# Editing a minibinder against a branched-chain aminotransferase

The target is a probable branched-chain-amino-acid aminotransferase from Pseudomonadota, possibly just one domain of it.

Target sequence: MSKHAAEAKGCSDSLMLDYRGYVAEATGANIFFVKDNKVHTPKPDCFLNGITRQTVIGILEKAGVEVIERHIELSELEVFEQCWLTGTAAEVTPVGQIDRFNFEVGELAKEVADKYEKEVRS

Starting binder sequence: SQEEQIERIVERPRTNIRSLIKKGKLTGEIYIIILSPKDMDLDLLVKRLKKMLKEVLPVTFLPDEPPKPHSRSFRAQDKNGNILIFQIFKLPHQ

In silico complex, binder last:
């Protein structure tokens, strides 16, 4: 989705939530959550589907990790175990907390970060 | 009051960061994301978050990024080179 299309829908690249209240992105970085060895990430219908995001999904699929692209409500963050951001500047960086919700800096986030670094170094 | 809201917002990352330190999980770069009420004075909230962080962890604050109308960001580095990245976002209108 282009920047103009997102702004027309009231989507802002500075907001964690889109106009519907679903989790979107954090300041130019896409977001991923882990629950029961499955990875959940918001559908990119209100924010940029970044190249790092696409690379990370590929890494997860190669590793046999199920990736679920879906709408995620803020209250659902209570049940997720790990969280990380992806983006050009952030690369793959774990999130320890969003608002009242805490996440472990867990093994999957570290593994994805390591694989991403190896993948982007030729 | 805004003061009471700030103290509630600041207390959550205080507790979490103490837990991360205890568990040895404060390594590398870690995001701490704060969701703020729409009418919050973000500069005051950042000041209080930085004060809280100095109370729980010896850090050096890196140069701040320019403020945005609905967000703030700051970074702090500990003695081992680990970086905490705070991002503060105002909640949208309902």
């Amino acid at each position: 989705m282009s920047k103009h299309a997102a702004e027309a829908k009231g989507c802002s690249d500075s907001l964690m939530l889109d106009y519907r209240g679903y989790v979107a992105e954090a300041t130019g970085a896409n977001i991923f959550f882990v629950k029961d060895n499955k990875v959940h990430t918001p559908k990119p219908d209100c924010f940029l589907n970044g190249i790092t995001r696409q690379t990370v999904i590929g890494i997860l699929e190669k590793a046999g990790v199920e990736v679920i692209e879906r709408h995620i409500e803020l209250s659902e963050l209570e049940v997720f175990e790990q969280c990380w951001l992806t983006g050009t500047a952030a690369e793959v960086t774990p999130v320890g907390q969003i608002d009242r919700f805490n996440f472990e800096v867990g093994e999957l986030a570290k593994e994805v970060a390591d694989k991403y670094e190896k993948e982007v170094r030729s | 009051s805004q003061e009471e809201q700030i103290e509630r917002i600041v207390e959550r990352p205080r507790t979490n960061i103490r837990s991360l330190i205890k568990k040895g999980k404060l390594t590398g770069e870690i995001y701490i994301i704060i969701l703020s009420p729409k009418d919050m004075d973000l500069d005051l909230l950042v000041k209080r978050l930085k004060k809280m962080l100095k109370e729980v962890l010896p850090v050096t604050f890196l140069p701040d990024e320019p403020p945005k109308p609905h967000s703030r960001s700051f970074r702090a580095q500990d003695k081992n080179g680990n970086i905490l990245i705070f991002q503060i976002f105002k909640l949208p209108h309902q």

Every structure here is a prediction, and every effect on binding comes from a computed score rather than an experiment.

1. The first variant combines I32F and K68R. In the binder's first strand, I32 rests on target Q97, while K68, in a loop, grazes target S14 and T27. The variant scores far above the starting design and becomes the parent sequence. F32 and R68 make only faint contacts, with target Q97 and with target S12 and D13 respectively. Elsewhere, binder Q87 gains a hydrogen bond to the backbone of target T27, and two hydrophobic contacts disappear. The new bond may help, but neither edit can be credited alone.

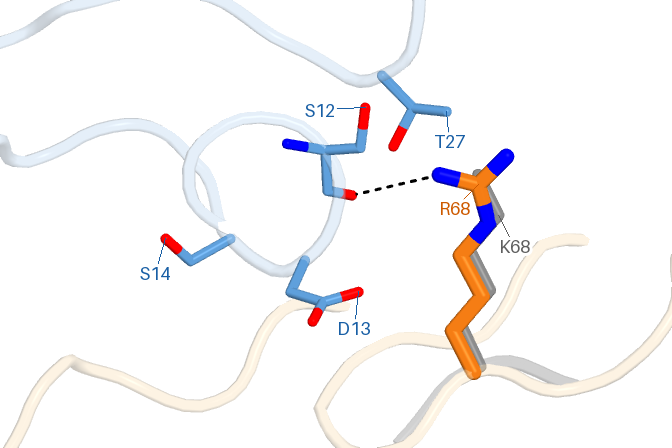
K68R near target S12, D13, S14 and T27, with the old side chain in gray, the new one in orange and target residues in blue. Dashes in these pictures mark polar contacts in a single prediction; the text counts only contacts that most of the models share.

2. Q87H replaces that glutamine in the binder's third strand, the one bonded to the target's T27 backbone. The result falls far below the parent sequence. Histidine still forms a hydrogen bond with T27 and packs against it, so the contacts alone don't explain the drop. A rigid ring may fit less well than a flexible amide.

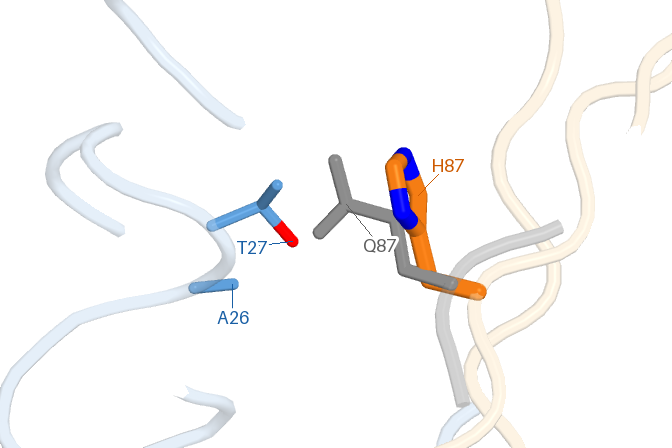
Q87H with target A26 and T27.

3. Q87M changes the same hydrogen-bonding glutamine to methionine. This variant scores below the parent sequence. M87 lies against target A26, and the bond to T27 is gone. Both substitutions suggest that the site suits glutamine's combination of flexibility and a polar tip.

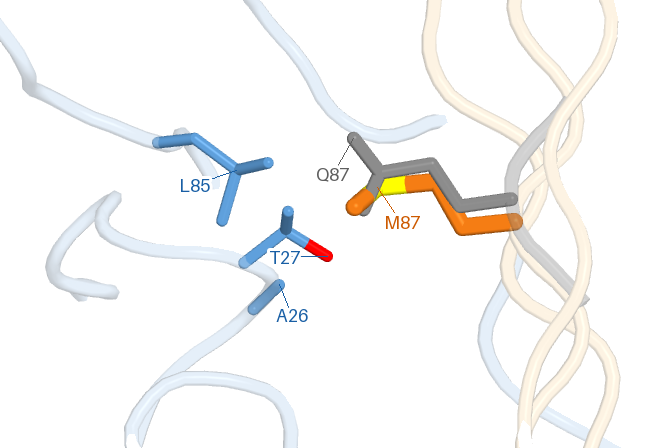
Q87M with target A26, T27 and L85.

4. I34M edits a first-strand residue that only brushes target Q97. It scores level with the parent sequence and is not kept. The longer methionine does settle against Q97, but this extra contact with a polar side chain appears to be worth little.

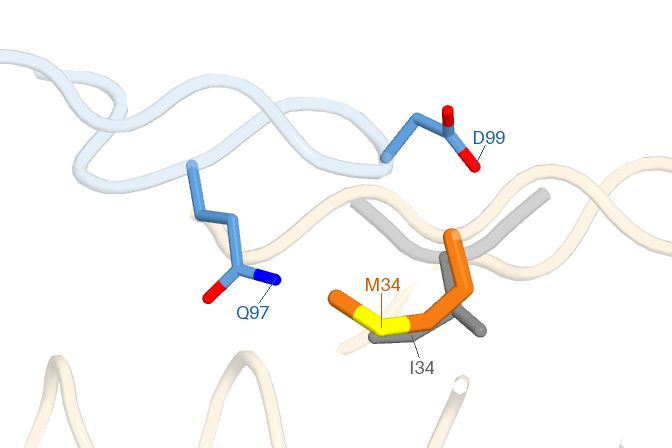
I34M with target Q97 and D99.

5. N16Q and L35Y arrive together. From the binder's first helix, N16 hydrogen-bonds to target Q97 and the G96 backbone and touches N102. L35, in the first strand, sits against target L74 and D99. The pair scores far below the parent sequence, and no reliable bound arrangement is predicted. An extra methylene could misplace the amide at 16, or tyrosine could crowd position 35.

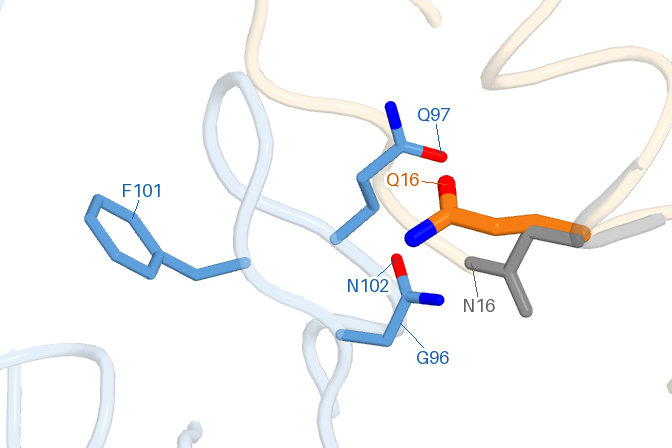
N16Q, laid onto the parent's pose, with target G96, Q97, F101 and N102.

6. Next come P13L and L91M. Binder P13, in the first helix, presses on target Q97, and loop residue L91 just reaches target L17. The score lands far below that of the parent sequence. The model cannot place this binder with confidence, and either edit could be responsible.

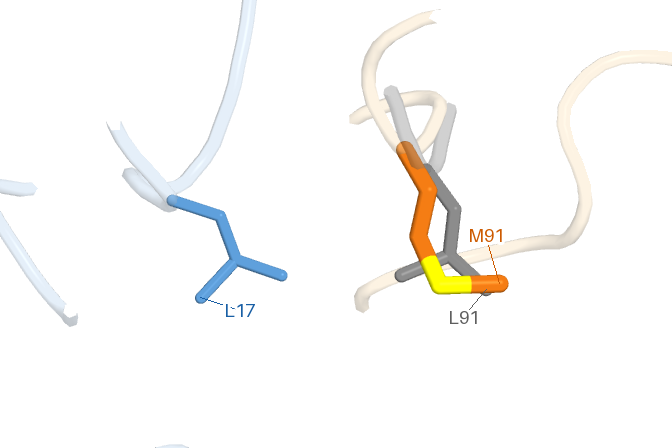
L91M, laid onto the parent's pose, with target L17.

7. P13I changes only the proline that meets target Q97. It scores far below the parent sequence, again without a dependable pose. A single edit here is thus enough to unsettle the predicted complex, perhaps because a branched side chain fits poorly where the compact ring sat.

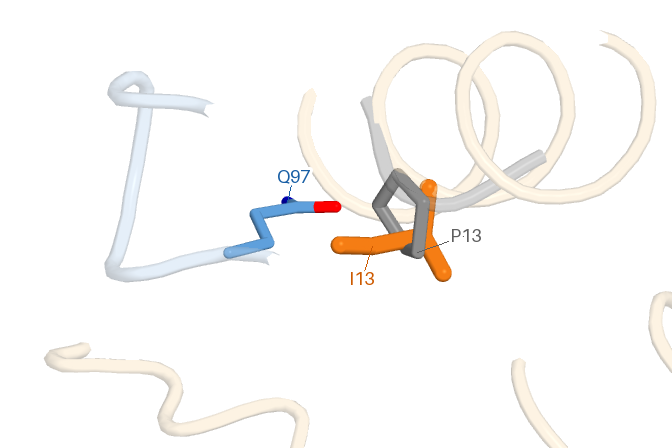
P13I, laid onto the parent's pose, with target Q97.

8. E29L and L91F enlarge the binder's hydrophobic surface. E29, in the first strand, skims target T93 and P94, and L91 lightly touches target L17. Together they score far below the parent sequence. L29 now packs against T93 and F91 against L17, but binder Y31 loses target A90, binder L35 loses target L74, and binder Q87 loses its hydrogen bond. The new packing seems to come at the expense of more useful contacts.

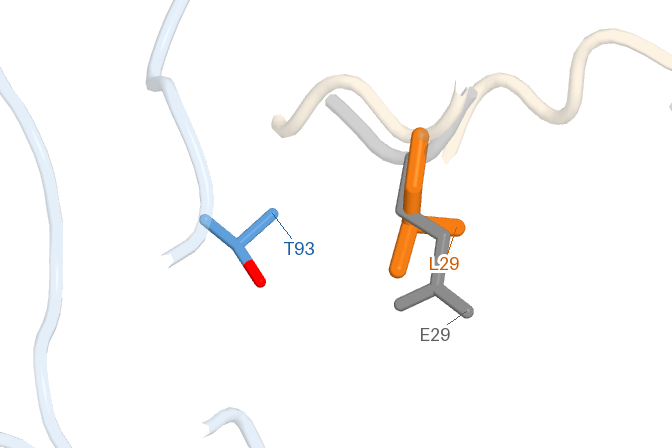
E29L with target T93.

9. L35Y returns, this time with F89Y. Binder L35 contacts target L74 and D99, while F89, in the third strand, spreads across target S14, L15, M16, A26 and T27. This variant ends up far below the parent sequence. Y35 trades L74 for M16, Y89 retains only L15, and the hydrogen bond from binder Q87 is lost. The larger, more polar side chains may not fit, though their effects can't be separated.

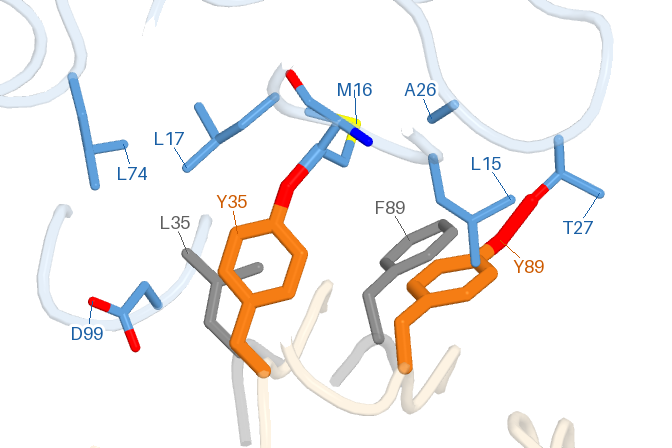
F89Y and L35Y with target L15, M16, L17, A26, T27, L74 and D99.

10. P13A puts a small side chain in place of the proline against target Q97. It scores below the parent sequence, by less than isoleucine did. Alanine hardly reaches Q97, and binder Q87 again loses its bond to target T27. Alanine probably avoids crowding but cannot supply the ring's packing.

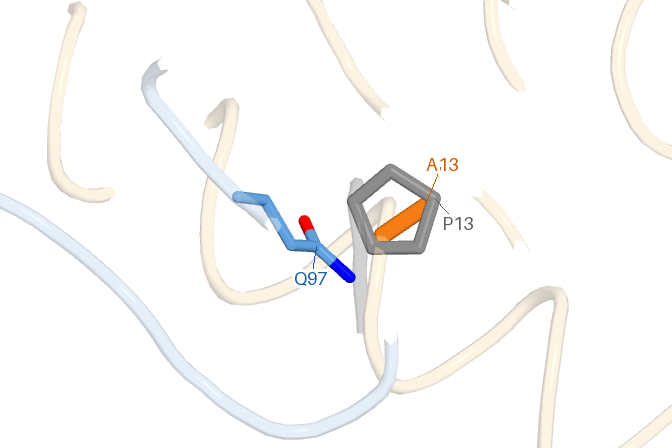
P13A with target Q97.

11. K23V is paired with Q87D. K23, in the binder's first helix, makes glancing contact with target E104, and Q87 bonds to the target's T27 backbone. The variant comes in far below the parent sequence, with no trustworthy pose. Aspartate is shorter than glutamine and cannot donate a hydrogen bond when charged, while valine removes a positive charge near E104. Either could matter.

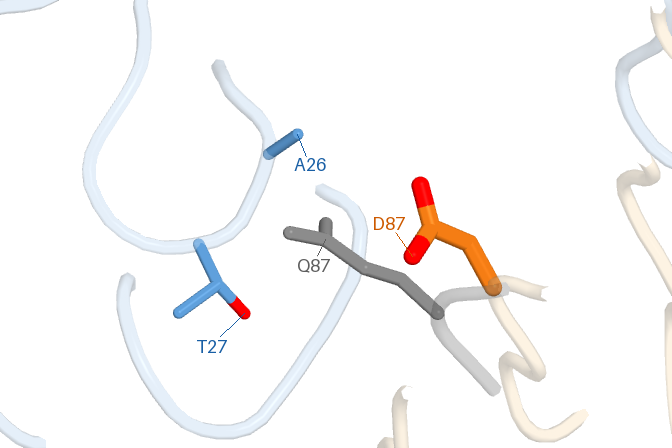
Q87D, laid onto the parent's pose, with target A26 and T27.

12. I88V and P92L edit the binder's third strand and the loop after it. I88 has no consistent contact with the target, and P92 only grazes target L17. The pair scores above the parent sequence and takes its place. V88 still makes no steady contact, but L92 packs against target L15 and binder L91 now leans on target L17. Replacing proline frees a backbone NH and may let the loop lie along the target's strand, although no variant isolates that edit.

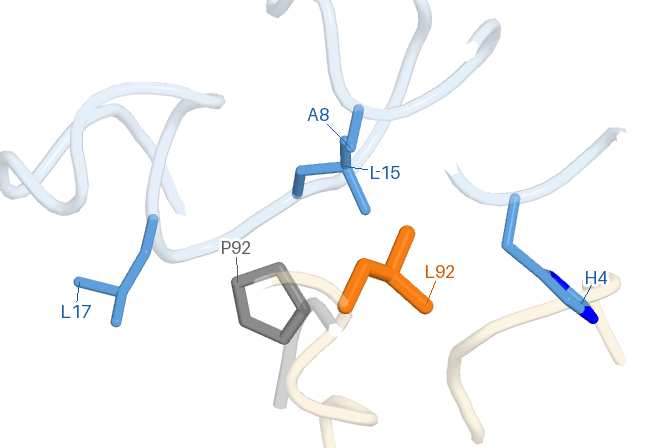
P92L with target H4, A8, L15 and L17.

13. F89G removes the binder's aromatic ring that covers target S14, L15, M16, A26 and T27. The variant scores above the parent sequence and is carried forward. The binder shifts, and the G89 backbone hydrogen-bonds to target S14. Binder Y31 and I33 both reach target T27, and I33 also meets S14. In exchange, binder I33 and L35 leave target M16, and binder K25 loses a salt bridge to target E104. Despite its many contacts, the ring may have been keeping the two backbones apart.

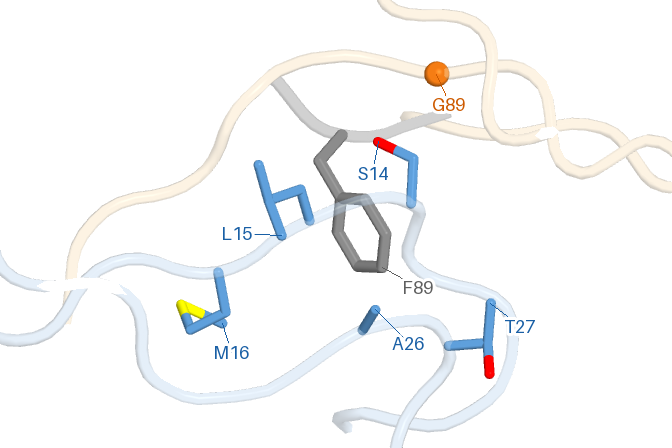
F89G with target S14, L15, M16, A26 and T27.

14. Y31F takes the hydroxyl off a first-strand tyrosine that packs against target T27, L85, A90, T93 and V95 and pairs its backbone with target P94 and G96. The score is essentially unchanged, so the parent sequence stays. F31 preserves all of this except the A90 contact, which suggests that the ring and backbone do most of the work.

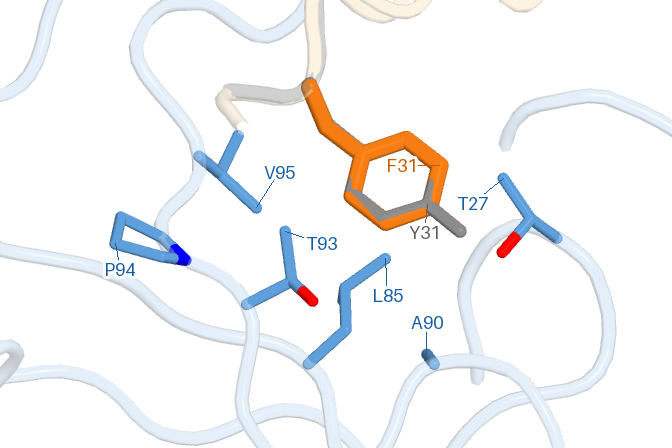
Y31F with target T27, L85, A90, T93, P94 and V95.

15. L20I and L92V each swap a leucine for a beta-branched residue. Binder L20, in the first helix, brushes target V105. Binder L92 now rests on target D13 and M16 and forms backbone hydrogen bonds with target L15 and L17. The variant scores on a par with the parent sequence and is set aside. Both new residues keep those contacts, though binder Y31 loses target T27 and binder Q94 loses target C46. Backbone pairing may matter more at 92 than exact side-chain shape.

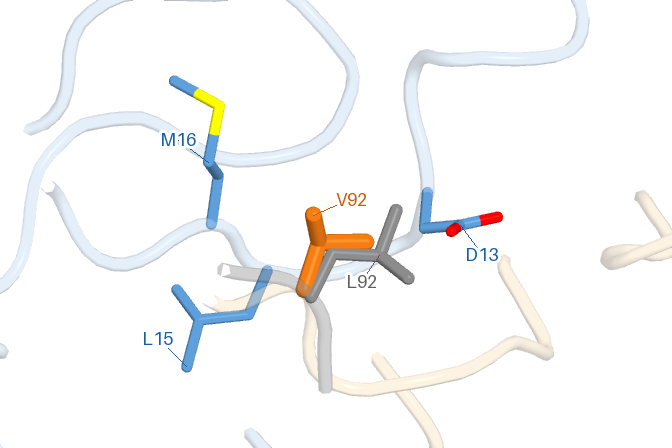
L92V with target D13, L15 and M16.

16. P13V puts valine at the helix position that packs against target Q97. It scores far below the parent sequence. V13 makes only slight contact with Q97, and binder Y31 slips off target T27. As with isoleucine, branching next to the backbone probably suits this helical site poorly.

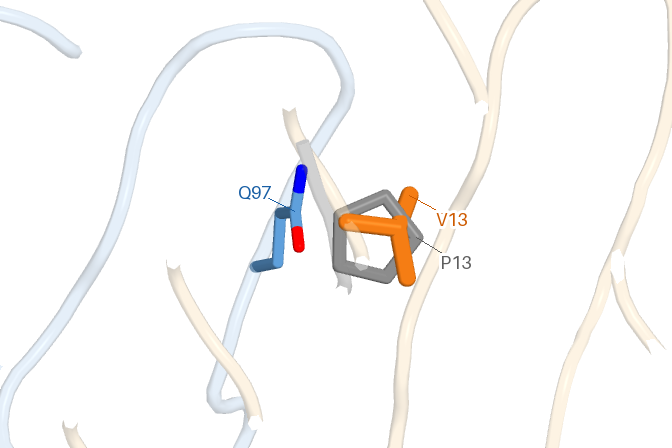
P13V with target Q97.

17. K25Y and Q94K both lie in binder loops. K25 just touches target V105. Q94 packs against target M16, D18 and C46, pairs its backbone with L17 and hydrogen-bonds to the C46 backbone. Their combination scores below the parent sequence. Y25 packs against target E104 and V105, and a few contacts form nearby, but K94 keeps only the backbone pairing, and binder K23 loses its salt bridge to E104. The losses plausibly outweigh the gains.

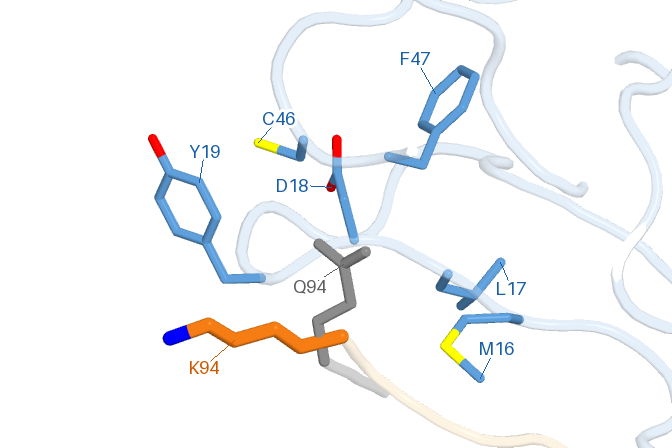
Q94K with target M16, L17, D18, Y19, C46 and F47.

18. I30D comes with K90L. In the binder's first strand, I30 sits against target V105, while the backbone of loop residue K90 hydrogen-bonds to target S14. This variant falls far below the parent sequence, and its placement on the target is uncertain. A charge beside hydrophobic V105 is a plausible cause, but K90L may contribute.

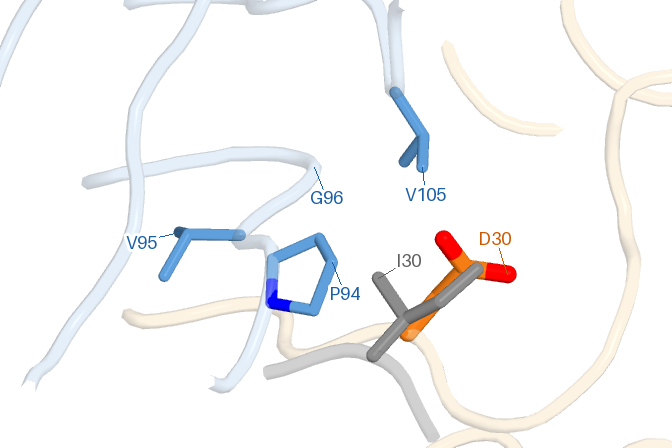
I30D, laid onto the parent's pose, with target P94, V95, G96 and V105.

19. I30P replaces the same isoleucine against target V105 with proline. The edit scores far below the parent sequence. P30 only skims target P94 and V105, and binder Y31 loses target A90, although binder F32 and R68 pick up contacts with target Q97 and A8. Proline likely sacrifices hydrophobic packing and distorts the strand beside Y31's backbone bonds.

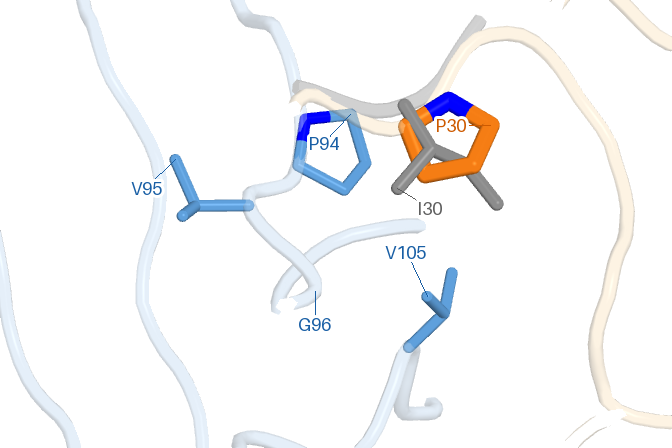
I30P with target P94, V95, G96 and V105.

The best design is variant 13, which carries I32F, K68R, I88V, F89G and P92L. It scores far above the starting design, and its interface is predicted with confidence.

Final binder sequence: SQEEQIERIVERPRTNIRSLIKKGKLTGEIYFIILSPKDMDLDLLVKRLKKMLKEVLPVTFLPDEPPRPHSRSFRAQDKNGNILIFQVGKLLHQ

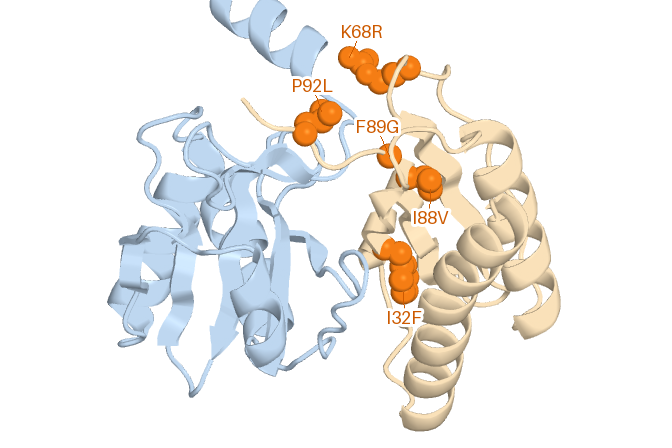
The final complex, with the target in pale blue, the binder in pale orange and the side chains that differ from the start as orange spheres.

For this target, the predictions favor a binder that pairs its backbone with two stretches of target chain. Along target P94 to D99, binder Y31 and I33 supply the hydrogen bonds. An aromatic ring at 31, tyrosine or phenylalanine, covers target L85, T93 and V95, with hydrophobic I30 against target V105. Along target S14 to L17, the pairing comes from binder G89, K90, L92 and Q94. Glycine is favored over phenylalanine at 89, and either leucine or valine appears to serve at 92.

Around these stretches, the favored binder keeps P13 against target Q97, N16 bonded to target G96 and Q97, and salt bridges from R12 to target D99 and from K23 to target E104. It also keeps glutamines at 87 and 94, which in the final model bond to the backbones of target S12 and C46. The predictions argue against replacing P13 or Q87 and against proline at 30. More tentatively, since these edits came in pairs, they disfavor a charge at 30 and tyrosine at 35. Added bulk deserves caution, because more contacts do not reliably mean better predicted binding.